Student: How can an antibody cover greasy side chains while also satisfying the acids and bases around them? That is the problem at this site on the RCK N-terminal domain of YbaL, a putative cation/proton antiporter from Escherichia coli.

The target sequence is: CNHALLVGYGRVGSLLGEKLLASDIPLVVIETSRTRVDELRERGVRAVLGNAANEEIMQLAHLECAKWLILTIPNGYEAGEIVASARAKNPDIEIIARAHYDDEVAYITERGANQVVM

The starting antibody Fv is: VH: EVQLVESGGGLVQPGRSLRLSCTASGFNFGHSLLSWVRQAPGKGLEWVAEIITSGYVSHTEYAESVKGRFTISRDDSKSIVYLQMNSLRTEDTALYYCTRVMFVLMTGNASLSEYMLVWGKGTTVTVSS VL: DIQMTQSPSSVSASVGDRVTITCRASQSISSDLNWYQQKPGKAPKLLIYAASSLQSGVPSRFSGSGSGTDFTLTISSLQPEDFASYFCQQSYKYPFTFGGGTKVEME

Backbone model:
């Protein structure tokens, strides 16, 4: 609880995650890559293997008591879907999402993100 | 408890090279964000470079004034961050500080921010003929 | 690069005075603004991060405010140990630029 929930540990996600870890911020990572999850777990970082759009995966990541949700996945429409689901389950969560195109920003914001970053 | 000790400064001629070292103790070096900041005599502060000491990602950033000439690097086994300074110019003359950088998530603005929490005493570099 | 304009460049004040220092960014930096104190011959010391968050161990007479482009550091009642130089710094976008500094000196 009171952790940052980070979706995606690719190029952008891993840099952000490593900065959060360097600052002793409690972190749970959600990733679809078994290789990335295994690496994270081996170094003692909590990680959940699965798709963040799946409510059971978010429950395993303790979405309902997380303080921040940070989305770094490449697909903006998938990100918007996750944002809407997360907002429904945790109305007070601070949500930061990455977008790659200008039209994705409005979509993701409308779905409940507090900030969308290009 | 947290300490950063800089070394390697000195007097060098323009065009030459110098390597600064920052020895870190009192925190987990393998999970650290560190930077170099310099201050020319009688002048203000100038951010120089940043590195993350994680072996899992590559992250370095440089001020435009030093890009291509300076390289920030690390030796995890010794808990040391280096600043390799090549093609030195007289305007590189400064006191060079090593800093431990903290990253913060802000509520309300959903903002991501950095600040320099711990500073060393600095090491002086003088570039002069 | 984001230019940080700090004013005044110096201020003469007496113990007990209220001192206000301003910092203006050339573009919006949200609340990603830090304040540092530097005494002669010493390394800078963090006072305030994220515009208004007081660092642990910093006296409550120091406060920060602002967002966007205009930021203020206030010392509500100046103490003898507060005579120093003060620097703002943005952490919104690389490179993380500093203001030119404000020297607070005894009148």
């Amino acid at each position: 609880c009171n952790h940052a929930l980070l979706v995606g540990y690719g190029r952008v996600g891993s840099l952000l995650g490593e900065k959060l870890l360097a600052s002793d911020i409690p972190l749970v990572v959600i990733e679809t890559s078994r290789t990335r999850v295994d690496e994270l777990r081996e170094r003692g970082v909590r990680a959940v293997l699965g798709n963040a759009a799946n409510e059971e995966i978010m429950q395993l990541a303790h979405l309902e008591c997380a303080k921040w949700l940070i989305l770094t996945i490449p697909n903006g429409y998938e990100a918007g879907e996750i944002v809407a689901s997360a907002r429904a389950k945790n109305p007070d969560i601070e949500i930061i999402a990455r977008a790659h195109y200008d039209d994705e920003v409005a979509y993701i914001t409308e779905r409940g993100a507090n900030q969308v970053v290009m | 408890e947290v300490q950063l000790v800089e070394s390697g400064g000195g007097l060098v001629q323009p065009g030459r090279s110098l390597r600064l070292s920052c020895t870190a103790s009192g925190f987990n070096f393998g999970h650290s964000l560190l930077s170099w900041v310099r201050q020319a005599p009688g002048k203000g502060l100038e951010w120089v470079a940043e590195i993350i000491t994680s072996g899992y990602v590559s992250h370095t950033e440089y001020a435009e004034s030093v890009k291509g000439r300076f390289t920030i690097s690390r030796d995890d086994s010794k808990s040391i961050v280096y600043l390799q300074m090549n093609s030195l110019r007289t305007e590189d003359t400064a006191l060079y500080y090593c800093t431990r950088v903290m990253f913060v998530l802000m509520t309300g603005n959903a903002s991501l921010s950095e600040y320099m929490l711990v500073w060393g005493k600095g090491t002086t570099v003088t570039v002069s003929s | 690069d984001i230019q940080m304009t700090q004013s005044p460049s110096s201020v003469s004040a007496s113990v007990g005075d209220r001192v206000t220092i301003t910092c203006r960014a050339s573009q919006s930096i949200s609340s990603d603004l830090n304040w540092y104190q530097q005494k002669p011959g010493k390394a800078p010391k963090l006072l305030i991060y994220a515009a208004s968050s007081l660092q642990s161990g910093v006296p409550s007479r120091f406060s920060g405010s602002g967002s966007g482009t205009d930021f203020t550091l206030t010392i509500s009642s100046l103490q003898p140990e507060d005579f120093a130089s003060y620097f703002c710094q943005q952490s919104y976008k690389y490179p993380f630029t500093f203001g030119g500094g404000t020297k607070v000196e005894m009148e």

Tutor: Every structure and binding change here is computed, not measured in a lab. Numbering runs sequentially along each chain rather than by an antibody scheme. Antibody residues are marked VH or VL, and unmarked residues are the target's.

Student: Take VH Y56F and T107S. The tyrosine rests against Glu18 and Arg43, the threonine against Lys67 and Trp68. Which binds more tightly, this mutant or the start?

Tutor: Neither; their predictions look equivalent, so the start remains the working design. The phenylalanine keeps the same partners, and the serine hydrogen-bonds to Lys67. The tyrosine hydroxyl and threonine methyl seem dispensable.

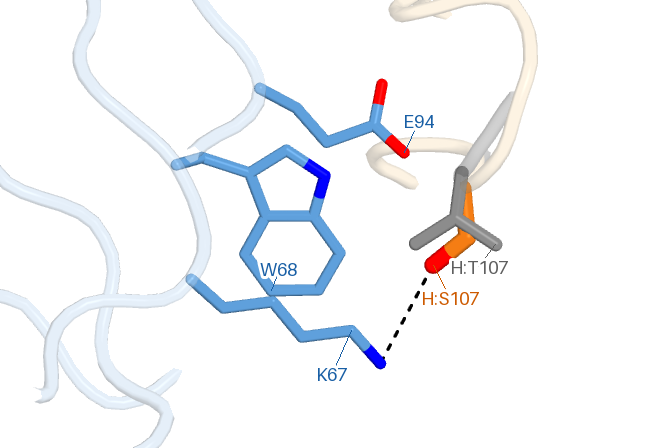
VH T107S is shown with target Lys67, Trp68 and Glu94, with the old side chain gray, the new one orange and the target blue. The close-ups each come from a single predicted structure, whose polar contacts are dashed; a bond that most other predictions lack is treated as absent in the text.

Student: Would you keep or drop VH H31R, Y56F, M106Q and A110V together? The histidine grazes Leu21, Ala22 and Arg43, and the tyrosine meets Glu18 and Arg43. The methionine brushes Trp68, while the alanine sits against Ile96 and Asn114.

Tutor: Keep them; predicted binding improves, and this becomes the working design. The arginine lies against Leu21, though close to the like-charged Arg43. The phenylalanine contacts Arg43, the glutamine only brushes Trp68, and the valine rests on Ile96. A larger nonpolar group may suit that strand, but no single substitution can take the credit.

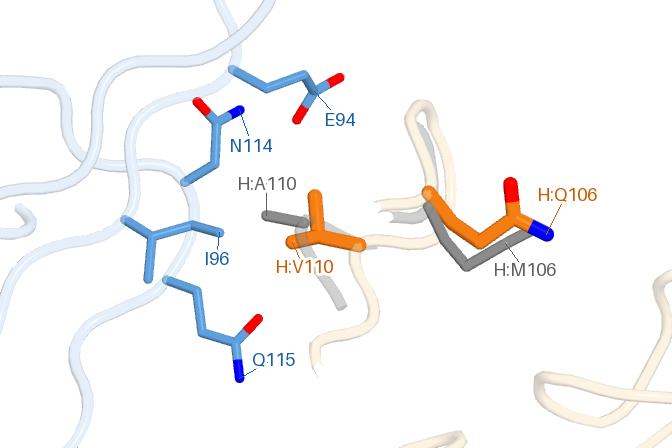
VH A110V and M106Q are shown with target Glu94, Ile96, Asn114 and Gln115.

Student: VH Phe103, in CDR-H3, contacts Leu16, Lys19 and Leu20, and its backbone hydrogen-bonds to Ser23. Is F103V expected to keep, gain or lose binding?

Tutor: It is likely to gain, so it is carried forward. Valine gives up Leu16 but retains the rest, including the backbone bond. The contacts don't explain the gain; perhaps a smaller, beta-branched residue lets the loop settle more easily against the helix.

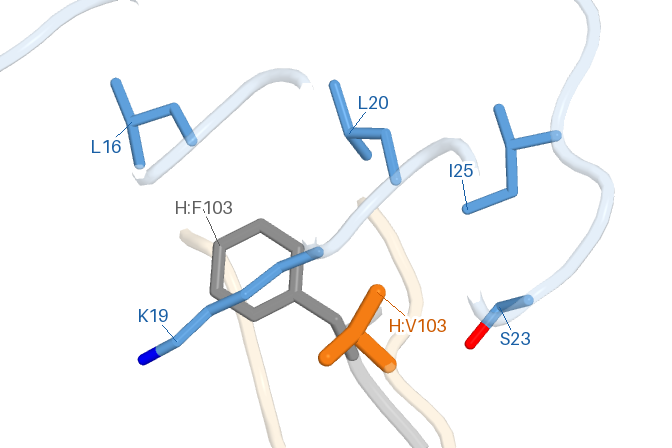
VH F103V is shown with target Leu16, Lys19, Leu20 and Ser23.

Student: VH Leu33, in CDR-H1, leans on Lys19. Which binds more tightly, the L33Q mutant or the working design?

Tutor: The working design does, by prediction. Glutamine still reaches Lys19, but the hydrogen bond from VH Ser54 to Glu18 disappears. Lysine has a long hydrocarbon stem, which probably prefers leucine to a polar amide.

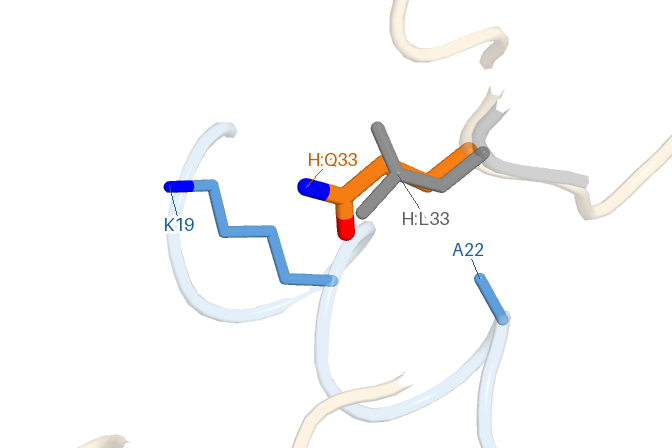
VH L33Q is shown with target Lys19 and Ala22.

Student: Would you keep or drop VH V101T with T107R? The valine only skims Ser23, and the threonine now just grazes Lys67, Trp68 and Glu94.

Tutor: Keep the pair as the new working design; modelled binding improves slightly. VH Thr101 has no stable target contact. The arginine lies along Trp68, forms a salt bridge with Glu94 and hydrogen-bonds to the Asp92 backbone. That looks suited to an acidic edge, but either substitution could supply the small gain.

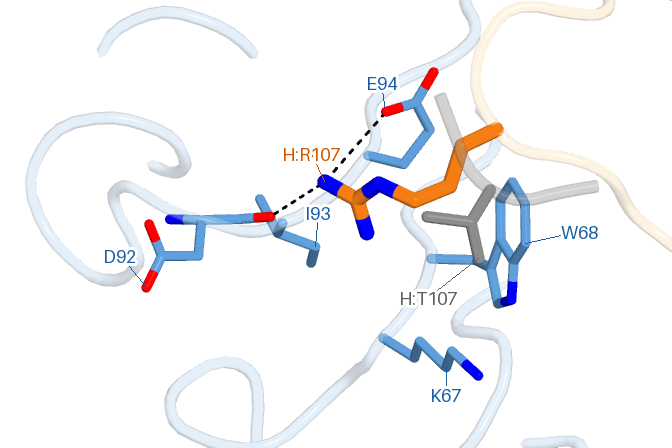
VH T107R is shown with target Trp68, Asp92 and Glu94.

Student: What is expected of VH S32A with R107T? The serine hardly reaches Ala22, and the arginine has those contacts with Trp68, Asp92 and Glu94.

Tutor: It is likely to lose binding. The alanine stays marginal, while the threonine touches Trp68 and Glu94 without the salt bridge or hydrogen bond. Blaming those bonds is tempting, but the serine might matter to the shape of CDR-H1, and this pair cannot separate the effects.

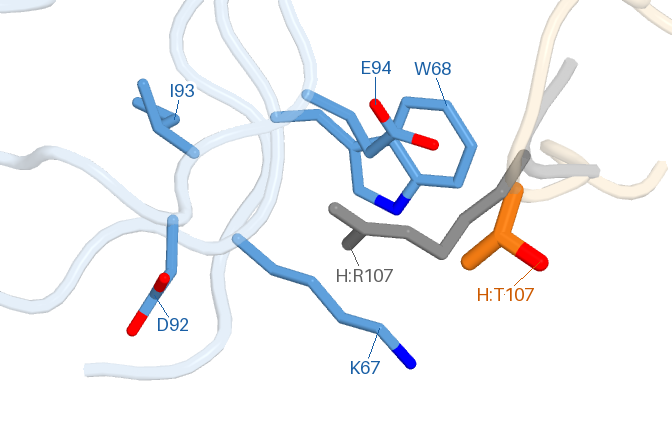
VH R107T is shown with target Trp68, Asp92 and Glu94.

Student: VH Gly108 hydrogen-bonds through its backbone to Glu94. Does G108R or the working design bind more tightly?

Tutor: Neither, as modelled, so glycine stays. The arginine's backbone bonds to Gln115 instead, as do those of VH Asn109 and VH Val110, while VH Arg107 leaves Trp68 and Asp92. The loop seems to trade one hold for a comparable one.

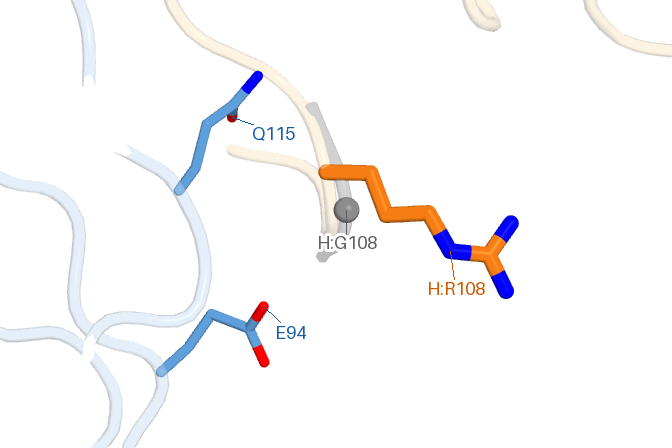
VH G108R is shown with target Glu94 and Gln115.

Student: Consider VH R31L, F56V, L105M and N109I. The arginine bonds to the Arg43 backbone, and the phenylalanine now nestles among Tyr9, Glu39, Leu40 and Arg43. The leucine contacts Leu20, Trp68 and Ile70, and the asparagine skims Ile96 and Gln115. Keep or drop?

Tutor: Drop it; predicted binding suffers. VH Leu31 meets Glu18, Leu21 and Ala22, the methionine keeps its predecessor's partners, and the isoleucine grazes Glu94. The valine reaches only Glu18 and Arg43, so it may underfill the ring's space, though any of these substitutions could contribute.

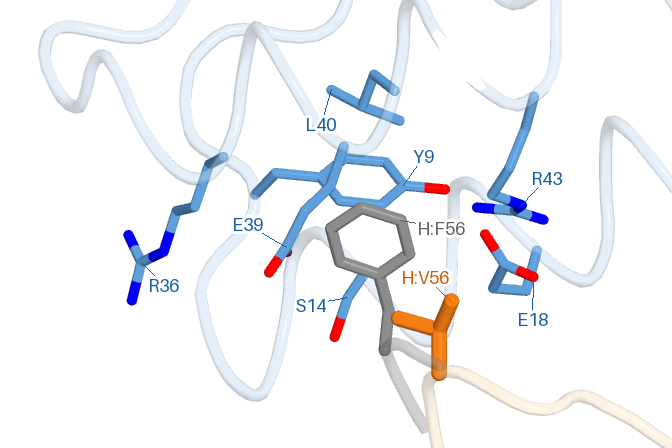
VH F56V is shown with target Tyr9, Glu18, Glu39, Leu40 and Arg43.

Student: Should VH N109H alone keep, gain or lose binding, given the asparagine's faint contact with Ile96 and Gln115?

Tutor: It is likely to keep it, and the working design stands. Histidine makes equally faint contact with the same residues, suggesting that this side chain contributes little.

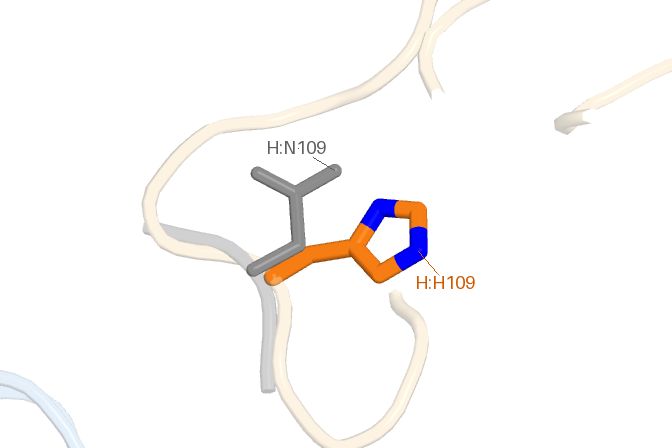
VH N109H is shown with no target residue close enough to draw.

Student: VH R31S with F56Y changes the arginine bonded to the Arg43 backbone and the ring beside Tyr9, Glu39, Leu40 and Arg43. Which is tighter, mutant or working design?

Tutor: They are predicted to be equivalent, so nothing is carried forward. The serine just brushes Leu21 and Ala22, and the tyrosine rests on Arg43. Apparently neither VH Arg31 nor VH Phe56 is essential, although both arrive in an improved mutant.

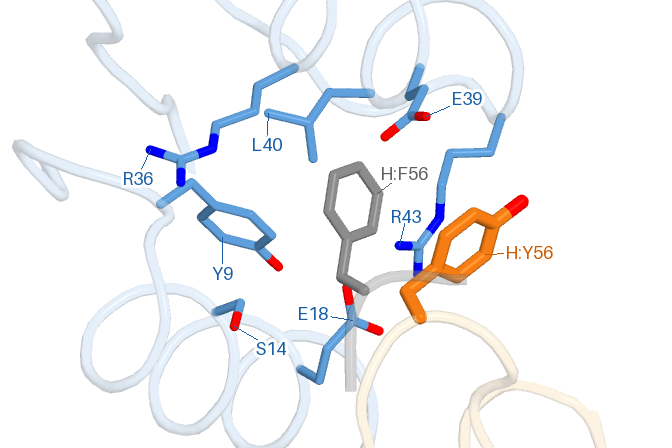
VH F56Y is shown with target Tyr9, Glu39, Leu40 and Arg43.

Student: Would you keep or drop VH S32A, L33S, V103L and L105I? In order, the old residues graze Ala22, lean on Lys19, engage Lys19, Leu20 and Ser23, and contact Leu20, Trp68 and Ile70.

Tutor: Drop it; computed binding suffers badly. VH Ala32 and VH Leu103 keep the old contacts. However, VH Ser33 loses Lys19, the salt bridge from VH Glu50 to that lysine goes, and VH Ile105 exchanges Ile70 for Ile25. Uncovering the lysine while reshaping the hydrophobic contact is a plausible cause, but the blame cannot be divided.

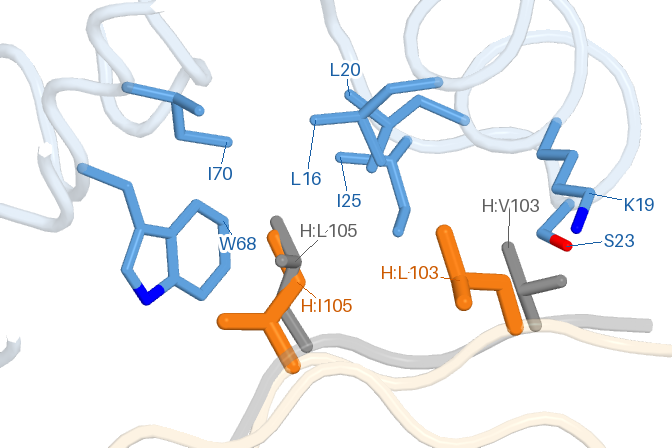
VH V103L and L105I are shown with target Lys19, Leu20, Ile25, Trp68 and Ile70.

Student: What is expected when VH F56M alone replaces the ring among Tyr9, Glu39, Leu40 and Arg43?

Tutor: Binding is likely to hold, and phenylalanine stays. Methionine contacts Tyr9, Glu18, Leu40 and Arg43, so this position seems to need nonpolar reach more than aromaticity.

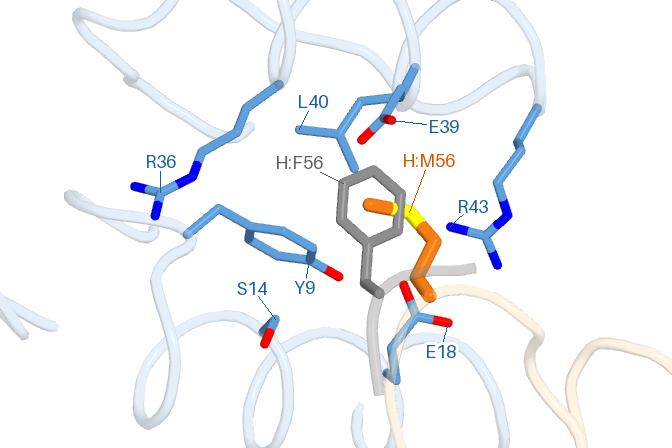
VH F56M is shown with target Tyr9, Glu18, Leu40 and Arg43.

Student: Compare VH L105Y plus L112S with the working design. The first leucine sits against Leu20, Trp68 and Ile70, the second against Leu16 and Lys19. Which binds more tightly?

Tutor: The working design does, by a wide predicted margin. The tyrosine swaps Ile70 for Leu16, and the serine has no lasting target contact. A bulky, polar-tipped ring may fit this greasy patch poorly, and serine removes nonpolar cover from the helix. Either or both could be responsible.

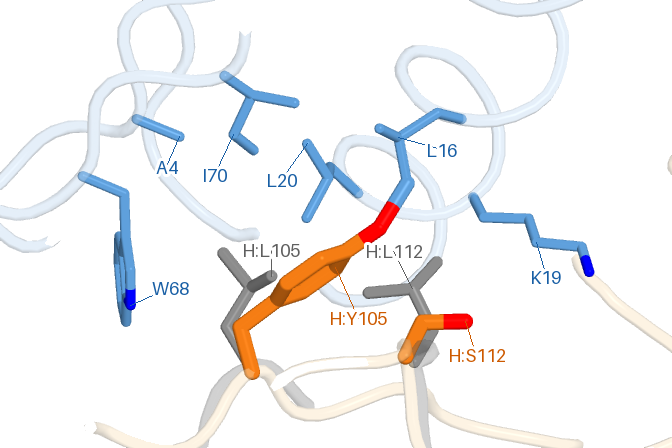
VH L105Y and L112S are shown with target Leu16, Lys19, Leu20, Trp68 and Ile70.

Student: Would you keep or drop VH H59F with L105W? The histidine touches Leu15, and the leucine again has Leu20, Trp68 and Ile70.

Tutor: Drop it; modelled binding weakens. Both new residues keep those partners, with phenylalanine adding Lys19 and tryptophan adding Ile96. Yet other CDR-H2 contacts with Leu15, Glu18 and Leu40 are lost. The extra bulk may shift the antibody out of its best fit.

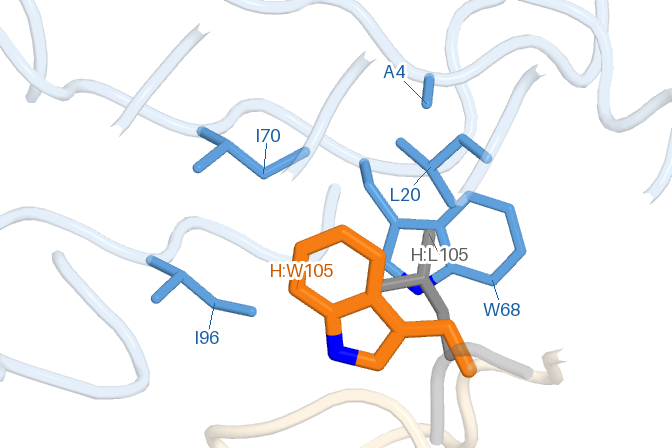
VH L105W is shown with target Leu20, Trp68, Ile70 and Ile96.

Student: Is VH I52L with G108R expected to keep, gain or lose binding? The isoleucine lies across Glu18 and Lys19, and the glycine's backbone bonds to Glu94.

Tutor: It is likely to lose. Leucine keeps the same partners, while the arginine finds no settled contact. Since VH G108R alone is neutral, suspicion falls on I52L or the combination. Isoleucine's branching may fit the helix better.

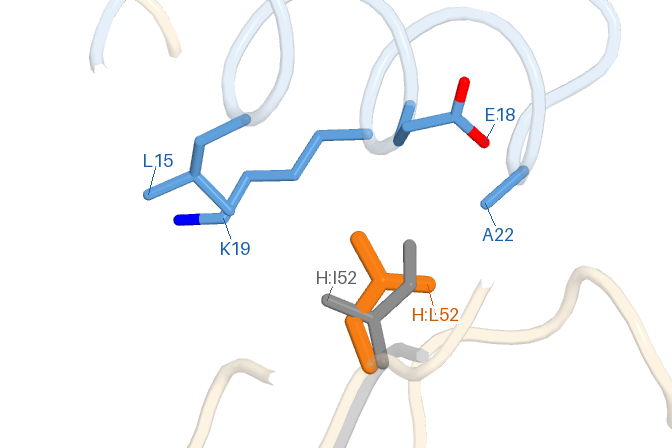
VH I52L is shown with target Leu15, Glu18, Lys19 and Ala22.

Student: VH R107S replaces the arginine that engages Trp68, Asp92 and Glu94. Does the mutant or the working design bind more tightly?

Tutor: Neither; the predictions are about level, and arginine stays. Serine merely skims Lys67 and Glu94, while VH Val110 picks up Trp68, Glu94 and Ile96. The salt bridge therefore seems optional, and the earlier loss with VH S32A and R107T may reflect the alanine or something particular to threonine.

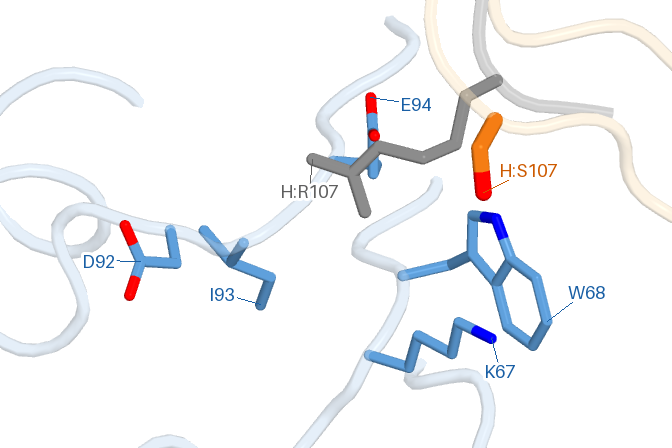
VH R107S is shown with target Lys67, Trp68, Asp92 and Glu94.

Student: VH Gln106 only brushes Trp68. Would you keep or drop Q106I?

Tutor: Either way; predicted binding doesn't shift, so glutamine remains. Isoleucine also just brushes Trp68. Added hydrophobicity probably earns little where there is so little contact.

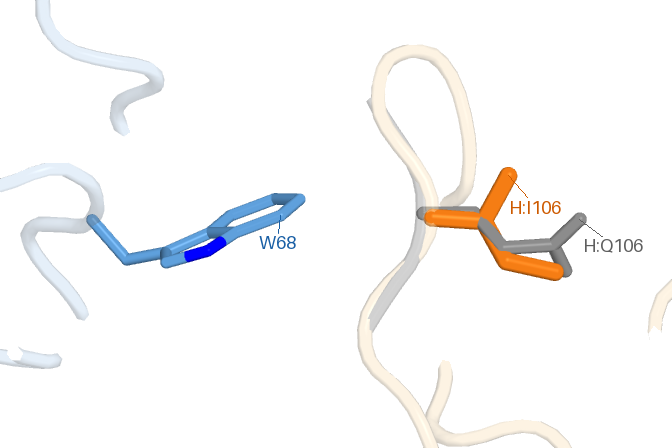
VH Q106I is shown with target Trp68.

Student: What is expected of VH I52A, H59F, N109D and E114D? The isoleucine covers Glu18 and Lys19, the histidine touches Leu15, the asparagine skims Ile96 and Gln115, and the glutamate forms a salt bridge with Lys19.

Tutor: A large loss of binding is likely. The alanine only grazes Leu15, the phenylalanine keeps Leu15, VH Asp109 stays peripheral, and VH Asp114 preserves the salt bridge. VH Ser54 also loses its bond to Glu18. Removing the isoleucine's cover is a plausible cause, consistent with the VH I52L mutant, but it is not isolated.

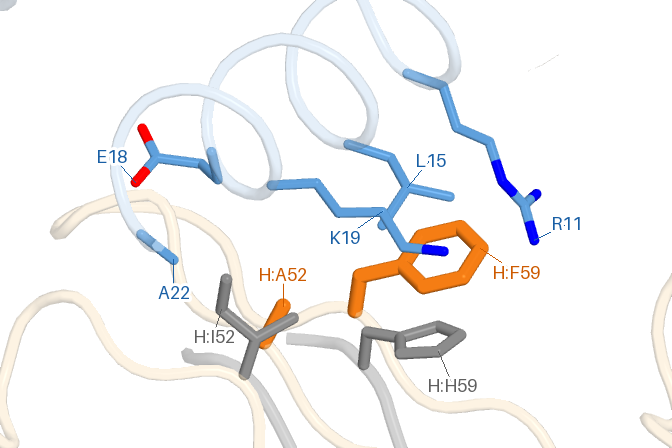
VH I52A and H59F are shown with target Leu15, Glu18, Lys19 and Ala22.

Student: Which design comes out best overall?

Tutor: The working design carrying VH H31R, Y56F, V101T, F103V, M106Q, T107R and A110V. It is predicted to bind far better than the start, with a confidently modelled interface.

Its sequence is: VH: EVQLVESGGGLVQPGRSLRLSCTASGFNFGRSLLSWVRQAPGKGLEWVAEIITSGFVSHTEYAESVKGRFTISRDDSKSIVYLQMNSLRTEDTALYYCTRTMVVLQRGNVSLSEYMLVWGKGTTVTVSS VL: DIQMTQSPSSVSASVGDRVTITCRASQSISSDLNWYQQKPGKAPKLLIYAASSLQSGVPSRFSGSGSGTDFTLTISSLQPEDFASYFCQQSYKYPFTFGGGTKVEME

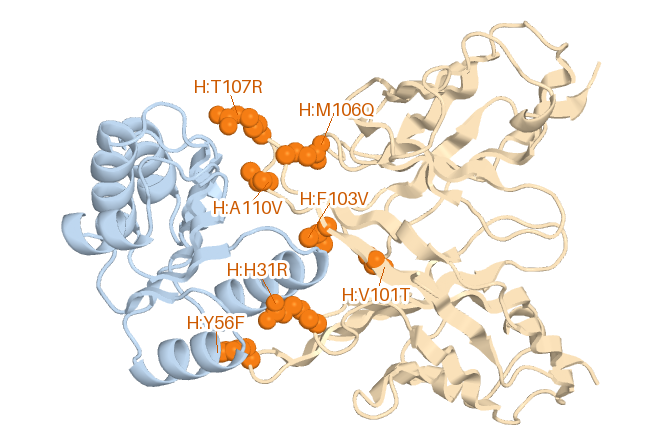
The final complex is shown with the target pale blue, the antibody pale orange and the side chains that differ from the start as orange spheres.

Student: So what does this target want from a binder?

Tutor: The predictions favor surrounding Glu18 and Lys19 with both kinds of chemistry. VH Leu33 and VH Ile52 supply nonpolar cover, VH Ser54 bonds to Glu18, and VH Glu50, VH Glu114 and VL Tyr94 meet the lysine's charged tip. For the hydrophobic surface of Leu16, Leu20, Trp68 and Ile70, they favor modest aliphatic side chains: VH Val103, VH Leu105 and VH Leu112. The valine has direct support, whereas the leucines are judged only from combined substitutions.

VH position 56 accepts phenylalanine, tyrosine or methionine, and VH Val110 may help against the strands, though it is never tested alone. VH positions 31 and 106 to 109 tolerate some variety. The predictions argue against small or polar replacements at VH 33, 52 and 112, and against large rings at VH 103 and 105. Fit appears to matter more here than added bulk or an extra salt bridge at the edge.